# Fitting an antibody to a sigma factor, swap by swap

The starting design is an antibody Fv set against a mostly helical patch of an actinomycete RNA polymerase sigma-70 factor of the sigma-E family. Nothing here has been assayed: all structures and effects on binding are model predictions.

Target: MASSDTFAEFVATRSPRLQRTAYLLTHDWAQAEDLLQMALVRAWGAWGRIDGDPEPYVRKVLVNVYASWWRRRWRHVEQPMSQLPEPPTVDHISRVDRRDEVWQALGRLPRRQRAVLVLRYFEDMTEAQIADAMSISVGTVKSQAKKALEKLRLDESLTLEAAYR

Starting design: VH: EVQLLESGGGLVQPGGSLRLSCAASGITNFNVLAMYWVRQAPGKGLEWIGSISGSLIGFTYYADSAKGRFTISRDNSKNTLYLQMNSLRAEDTAVYYCARIEKIDGQPSPLWGQGTLVTVSS VL: DIQMTQSPSSLSASVGDRVTITCQASESVKNNLLAWYQQKPGKAPKLLIYRASSLQSGVPSRFSGSGSGTDFTLTISSLQPEDFATYYCQQPRFGGEISFTFGGGTKVEIK

Backbone model:
Amino acid sequence: MASSDTFAEFVATRSPRLQRTAYLLTHDWAQAEDLLQMALVRAWGAWGRIDGDPEPYVRKVLVNVYASWWRRRWRHVEQPMSQLPEPPTVDHISRVDRRDEVWQALGRLPRRQRAVLVLRYFEDMTEAQIADAMSISVGTVKSQAKKALEKLRLDESLTLEAAYR
Amino acid sequence: EVQLLESGGGLVQPGGSLRLSCAASGITNFNVLAMYWVRQAPGKGLEWIGSISGSLIGFTYYADSAKGRFTISRDNSKNTLYLQMNSLRAEDTAVYYCARIEKIDGQPSPLWGQGTLVTVSS
Amino acid sequence: DIQMTQSPSSLSASVGDRVTITCQASESVKNNLLAWYQQKPGKAPKLLIYRASSLQSGVPSRFSGSGSGTDFTLTISSLQPEDFATYYCQQPRFGGEISFTFGGGTKVEIK
């Protein structure tokens, strides 16, 4: 049985980074909290079996849970994304902090493309690790990454120009 | 106060390699800043070498004179910009500056380092 | 890359003189995003003018910029002792390919 003190210490010290990853993946704070909570519940159940640093295991669980969310949501036949409310106006945020511009650019990506980039560049996962965590082929990881990077490169050119205007 | 400080310059033979560093101090948001390398040969004008964006990806852009030989990178945990120079030629002899440009109060606000000298000579 | 041609390459002038420096681009500079920099020996460049005609904060009003398209001018209305330096025009180009180009410079010397 994993020690509740050791797990509680992990949650207190390591969950802020995991929460940030969850927020980058979901682009929704409430969903990010739910995602982290589900990952932590599963990590607690496996706590005594985790060798070494538990953060990589918890991160993989978090990605697995997230991947299962879009598969389940995809199975609902209605197309609610085309019916979703217009994203909140974030123009004031984009004018104040450049980190918000990176977050906004990620939010404009399709969910799979966003996940691939977040895991590759924020979590330093290999393409093989990403493929395993998301239950997709390495070829799909590569193609989604390429499409995502092309979109972000165009966004960055516009952002750079704005500094000169 | 925000400052940029280049280092790593020196004497190198043609065909050699050198890595320059640009340390940023007093910056709280280094990871979102676009960074630039500009050089100046002795008695000559300014030449842009390349840039790196502040996105999580860090897209890079290069002048024709640098493409294929120079690589720009950054380490956001150390607030440091790098320029890896390979296959150096005599014409690469210059003072190398790092810079950032960001918009402050509706105006471009450039900040330049003091420069580091690279001499390529046999 | 877009080419920037400055004229003259050097000039001699006295304190109080009006000095005019020109910069010609090989292609139209988009949105008049042309900058003028001043550089003194052993120092990093200092921005004077952005967007062809906008004066940077803290730059004396004797400096002014004008022009559009391919032809740009920097003017110093009454040269002061601290203005003896080299001046560069600079343009950024954005889009699918990004580049920055400086003019060859104009050295302003004391007569």

Numbering runs sequentially along each chain, with no antibody scheme. The heavy chain's CDR-H2 loop lies against a largely hydrophobic surface that includes target Tyr121, Phe122, Leu149 and Leu152. CDR-H3 and the light chain's loops gather around the target's C-terminal stretch, from Ser157 to Arg165.

## 1. Light Gly95Val

Light Gly95, in CDR-L3, hydrogen-bonds through its backbone to target Ser157. Is valine likely to harm binding?

Yes, likely harmful. The mutant has no dependable pose, so it is dropped. Glycine allows backbone angles that valine resists, and this loop may need them.

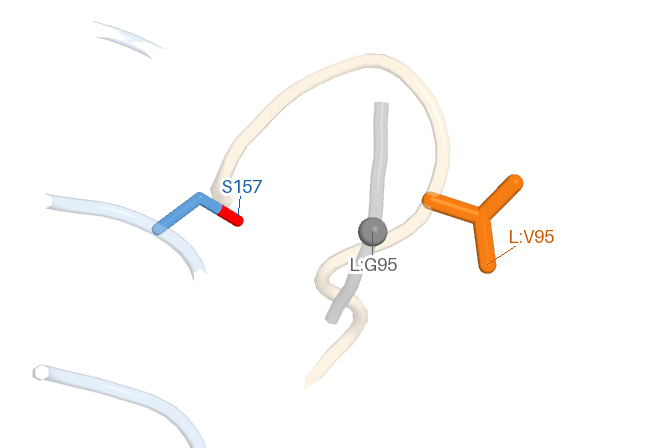
Light Gly95Val beside target Ser157, with the old residue in gray, the new one in orange and the target in blue. The close-ups each come from a single predicted structure, whose polar contacts are dashed; the text follows the consensus of the predictions, so the two can differ.

## 2. Heavy Leu56Ile

Heavy Leu56, in CDR-H2, rests against target Val102, Leu106, Tyr121 and Phe122. Does isoleucine gain or lose affinity?

It is predicted to gain, and the swap is kept. Ile56 touches only Phe122, so the contacts don't explain the improvement. Branching closer to the backbone may suit the loop.

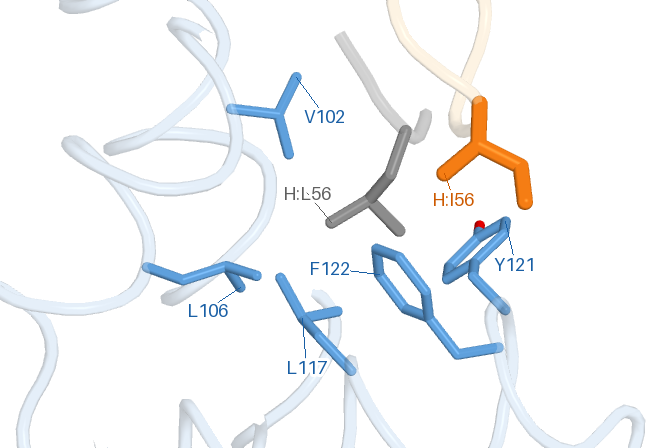
Heavy Leu56Ile with target Val102, Leu106, Leu117, Tyr121 and Phe122.

## 3. Light Arg51Gln

Light Arg51, in CDR-L2, lies against target Arg165 and hydrogen-bonds to its backbone. Is glutamine an upgrade?

No, a predicted downgrade, and Arg51 stays. The model cannot place this mutant reliably. Shorter and uncharged, glutamine may struggle to hold the end of the target chain.

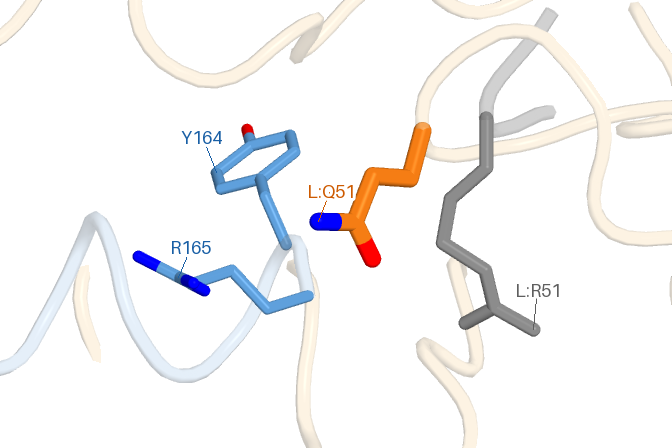
Light Arg51Gln near target Tyr164 and Arg165.

## 4. Heavy Lys103Gln

Heavy Lys103, in CDR-H3, touches target Ala163 and hydrogen-bonds to the backbone of Arg165. Is glutamine a help, a hindrance or neither?

A major hindrance, by prediction, so it is discarded. No convincing pose emerges. At this stage, lysine's reach and positive charge may help secure the target's C-terminus.

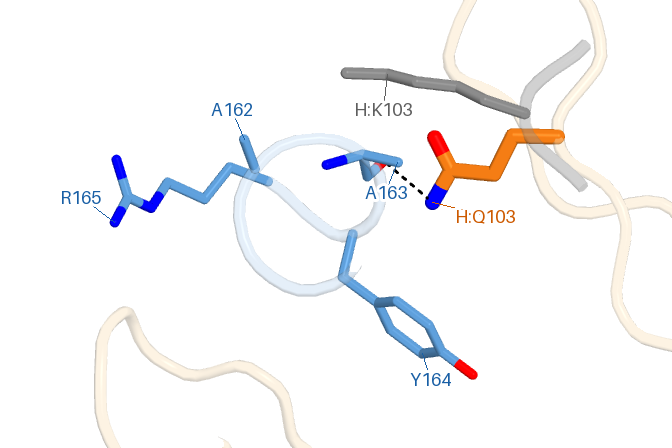
Heavy Lys103Gln alongside target Ala162 through Arg165.

## 5. Heavy Ile56Val

Heavy Ile56 contacts target Phe122. Does trimming it to valine damage binding?

It doesn't; predicted binding is stable, and Ile56 remains. Val56 meets both Tyr121 and Phe122. Both side chains are hydrophobic and beta-branched, which may matter more beside these rings than their exact size.

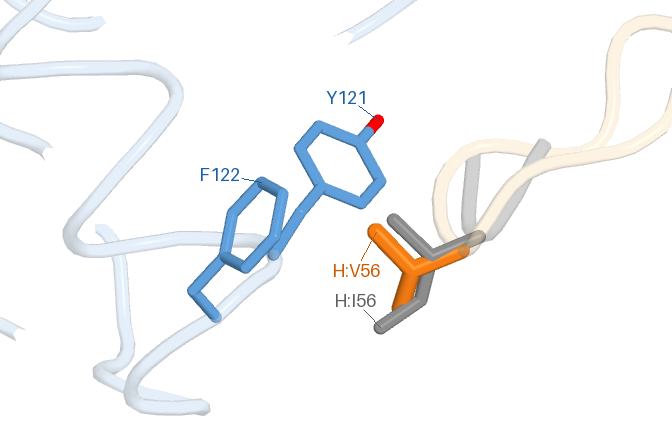
Heavy Ile56Val with target Tyr121 and Phe122.

## 6. Heavy Gln107Tyr

Heavy Gln107, in CDR-H3, has no lasting contact with the target. Is tyrosine likely to be harmful?

No, likely beneficial, and this becomes the best design so far. Tyr107 settles against target Tyr164, plausibly giving that ring an aromatic partner.

Elsewhere, heavy Leu33 gains contact with target Leu160, heavy Pro108 with Ala163, and the heavy Ser55 backbone bonds to Glu156. Heavy Tyr36 loses its bond to target Tyr164, and heavy Lys103 lets go of Ala163 and Arg165.

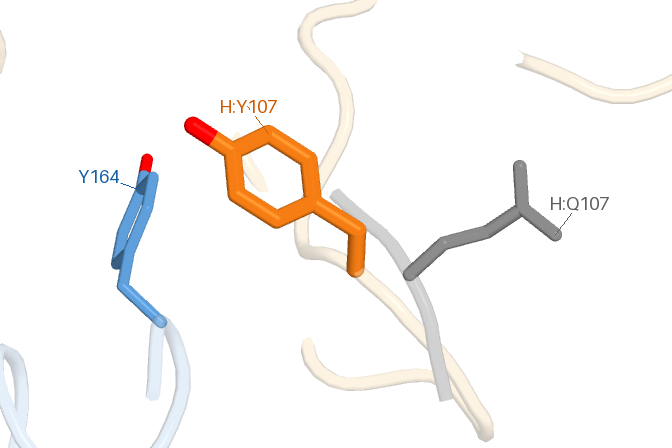
Heavy Gln107Tyr next to target Tyr164.

## 7. Heavy Pro108Asp

Neighbouring heavy Pro108 now sits against target Ala163 and Tyr164. Does aspartate raise or lower affinity?

Predicted affinity falls sharply, and proline stays. The mutant's pose is uncertain. Aspartate probably loosens the loop while putting a charge where nonpolar surfaces meet.

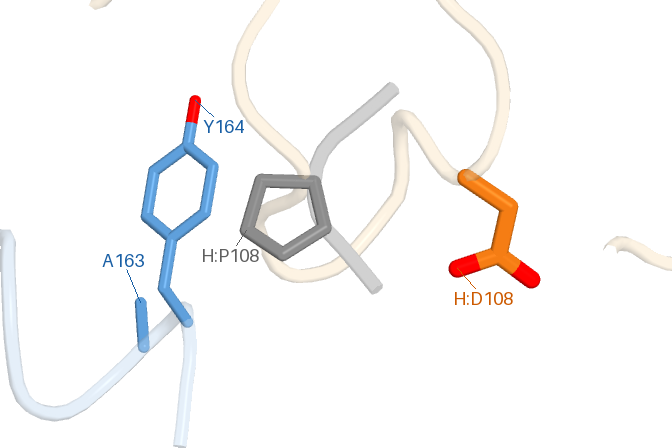
Heavy Pro108Asp, overlaid on the earlier design's pose, with target Ala163 and Tyr164.

## 8. Light Ile98Ala

Light Ile98, in CDR-L3, leans on target Ser157 and Leu160. Is alanine an upgrade?

No, a steep downgrade in the model, and it is rejected. Ala98 makes no steady contact. Heavy Leu33 also loses target Leu160, while heavy Tyr107 and Pro108 lose Tyr164. Isoleucine's bulk seems to brace the target against the heavy chain.

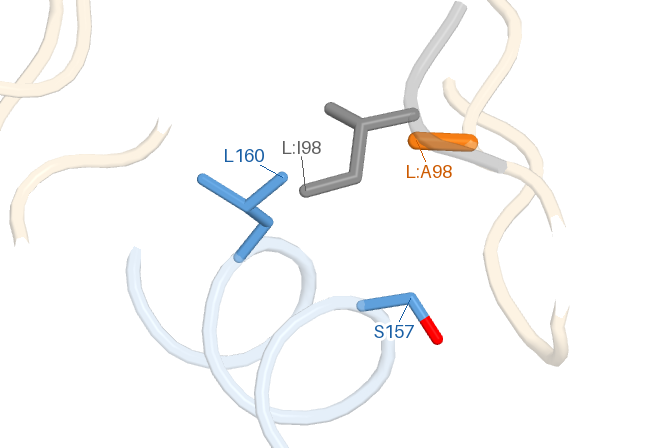
Light Ile98Ala with target Ser157 and Leu160.

## 9. Light Arg51Asn

Light Arg51 now hydrogen-bonds to the backbones of target Tyr164 and Arg165. What is the verdict on asparagine?

A large predicted hindrance, so arginine stays. Asn51 holds nothing consistently, and the pose moves, costing heavy-chain contacts with target Glu156 and Leu160. As with glutamine, a neutral amide apparently cannot replace a long, charged hydrogen-bond donor.

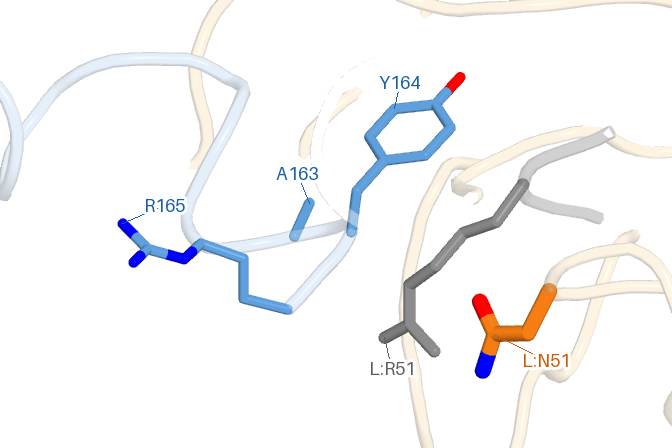
Light Arg51Asn near target Ala163, Tyr164 and Arg165.

## 10. Heavy Tyr107Arg

Heavy Tyr107 lies against target Tyr164. Does arginine damage binding?

It does; predicted binding suffers, and tyrosine is retained. Arg107 finds no regular partner. Heavy Tyr36 regains its bond to target Tyr164, but heavy Ser53 and Ser55 lose theirs to Glu156, among other changes. Neither glutamine nor arginine engages the target here, suggesting that the ring matters.

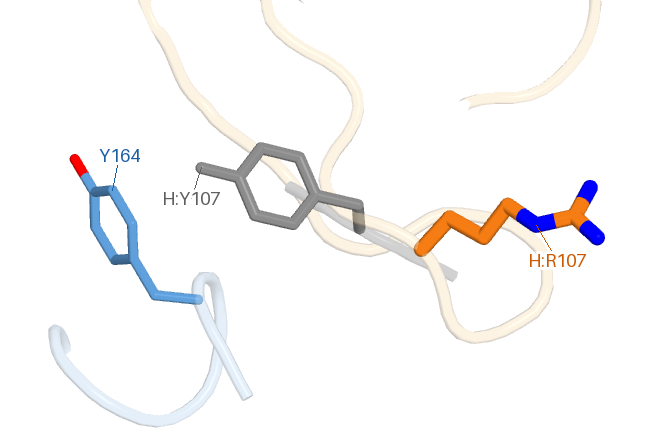
Heavy Tyr107Arg beside target Tyr164.

## 11. Heavy Asn29Asp and Ala34Leu

In CDR-H1, heavy Asn29 has no steady target contact, and heavy Ala34 only grazes target Leu160. Are aspartate at 29 and leucine at 34 likely to be harmful?

No, likely beneficial, and both are carried forward. Leu34 packs against Leu160, while Asp29 stays out of contact. Heavy Phe59 and Tyr61 pick up target Glu156 and light Phe100 picks up Tyr164, though some contacts with Glu156 and Ser157 go. Better hydrophobic filling is a plausible reason, but neither swap is tried alone.

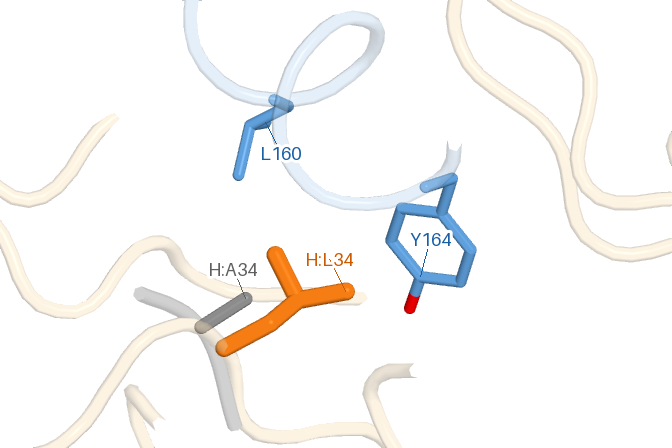
Heavy Ala34Leu with target Leu160 and Tyr164.

## 12. Heavy Ser53Arg

Heavy Ser53, in CDR-H2, hydrogen-bonds to target Glu156. Does arginine gain or lose affinity against the best design so far?

It loses heavily in the prediction and is set aside. Arg53 forms a salt bridge with target Glu101, and touches Leu158 while bonding to its backbone. But the pose shifts: heavy Ser55 and Tyr61 lose Glu156, and heavy Leu33 loses Leu160. Arginine is probably too big for the original arrangement.

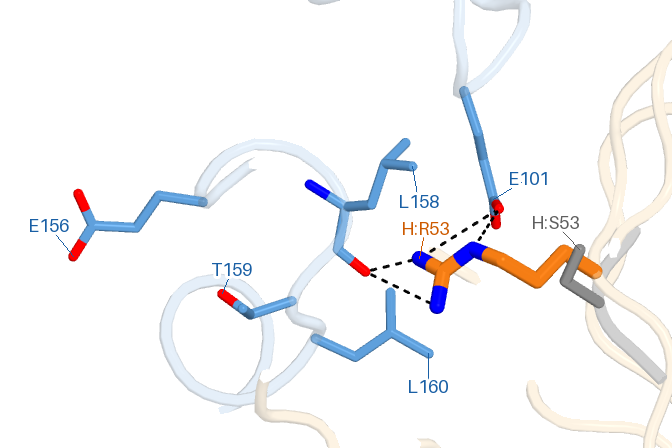
Heavy Ser53Arg among target Glu101, Glu156, Leu158, Thr159 and Leu160.

## 13. Heavy Phe30Leu

Heavy Phe30, in CDR-H1, makes no persistent target contact. Is leucine an upgrade?

No, more of a predicted sidegrade, so Phe30 stays. Leu30 doesn't engage the target either, which probably explains the indifference.

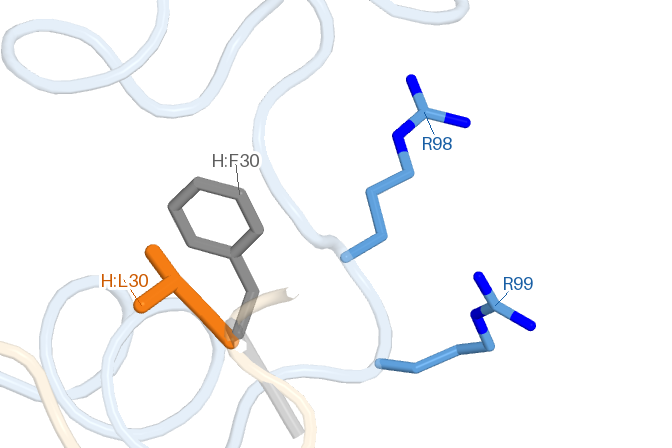
Heavy Phe30Leu with target Arg98 and Arg99.

## 14. Heavy Leu33Pro and Ser53Pro

Heavy Leu33 touches target Leu160 and Ala163, and heavy Ser53 bonds to Glu156. Do prolines at both positions help, hinder or neither?

They are predicted to hinder, and neither is kept. Pro33 falls out of contact, while Pro53 rests on Glu156 and Leu160 without serine's hydrogen bond. The heavy Ser55 backbone gains a bond to Glu156, but heavy Phe59, Thr60 and Tyr61 lose contacts with target Arg153 or Glu156. Either proline could be distorting its loop.

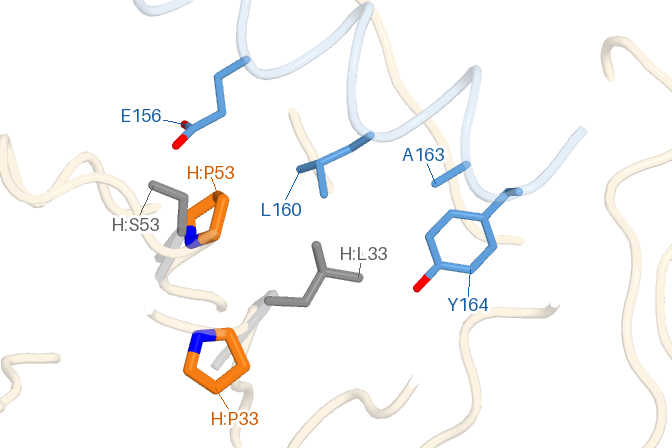
Heavy Leu33Pro and Ser53Pro with target Glu156, Leu160, Ala163 and Tyr164.

## 15. Heavy Phe59Arg and light Phe94Lys

Heavy Phe59 covers target Leu149, Leu152, Arg153 and Glu156, while light Phe94 covers Leu160, Glu161 and Tyr164. Do arginine at 59 and lysine at 94 damage binding?

They do; predicted binding suffers badly, and both are dropped. No trustworthy pose remains. The nearby glutamates apparently cannot compensate for putting charges against hydrophobic surfaces, though the blame can't be divided between the swaps.

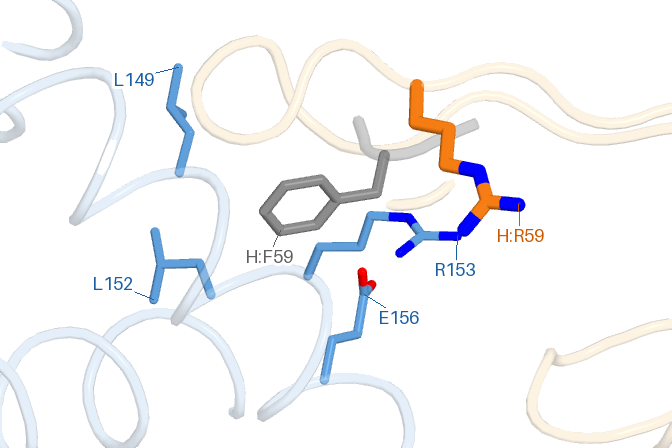
Heavy Phe59Arg with target Leu149, Leu152, Arg153 and Glu156.

## 16. Heavy Gly54Lys

Heavy Gly54, in CDR-H2, has no stable target contact. Is lysine likely to be harmful?

No, likely neutral, and glycine remains. Lys54 just brushes target Glu101. Heavy Lys103 regains Ala163 while heavy Leu33 loses Leu160, changes that may roughly cancel.

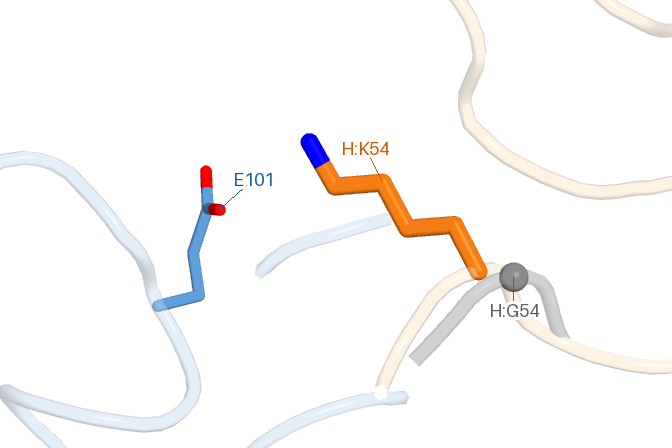
Heavy Gly54Lys near target Glu101.

## 17. Light Phe94Met

Light Phe94, in CDR-L3, spans target Leu160, Glu161 and Tyr164. Does methionine gain or lose affinity?

It is expected to lose, so Phe94 stays. Met94 touches target Thr159 and Leu160 in a shifted pose. Light Gly95 and Ile98 lose Ser157, and light Phe100 loses Tyr164. Hydrophobicity alone seems insufficient without the flat, rigid ring.

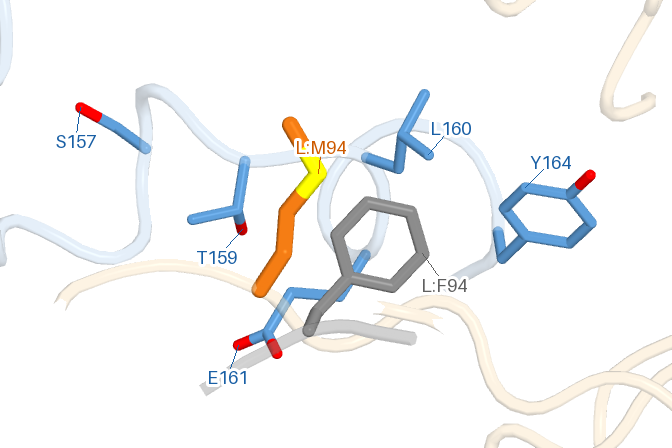
Light Phe94Met with target Ser157, Thr159, Leu160, Glu161 and Tyr164.

## What this target wants

The best design overall is mutant 11, carrying heavy Asn29Asp, Ala34Leu, Leu56Ile and Gln107Tyr. It is predicted to be far better than the start, with moderate confidence in its interface.

Final design: VH: EVQLLESGGGLVQPGGSLRLSCAASGITDFNVLLMYWVRQAPGKGLEWIGSISGSIIGFTYYADSAKGRFTISRDNSKNTLYLQMNSLRAEDTAVYYCARIEKIDGYPSPLWGQGTLVTVSS VL: DIQMTQSPSSLSASVGDRVTITCQASESVKNNLLAWYQQKPGKAPKLLIYRASSLQSGVPSRFSGSGSGTDFTLTISSLQPEDFATYYCQQPRFGGEISFTFGGGTKVEIK

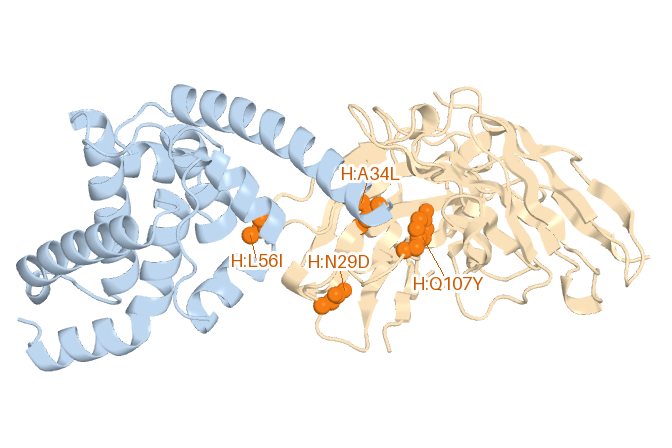
The final complex, with the target in pale blue, the binder in pale orange and side chains that differ from the start as orange spheres.

The predictions favor aromatic and nonpolar side chains around target Leu160 and Tyr164: rings at heavy 107 and light 94, proline at heavy 108 and isoleucine at light 98. Heavy Leu33 and Leu34 add to this cluster, though neither is tested alone. On the other hydrophobic surface, isoleucine or valine at heavy 56 suits target Phe122, with heavy Ile57 and Phe59 covering Leu149 and Leu152.

For polar contacts, the predictions favor small serine at heavy 53 for target Glu156, glycine at light 95 for Ser157, and long, positive arginine at light 51 for the C-terminal backbone. Heavy Lys103 is also favored over glutamine, at least before Tyr107 arrives. Heavy 30 and 54 tolerate the swaps tried.

The predictions argue against putting charges into the hydrophobic contacts, shrinking light 51 or 98, and crowding heavy 53 or light 95, where even a new salt bridge at heavy 53 does not make up for a displaced pose.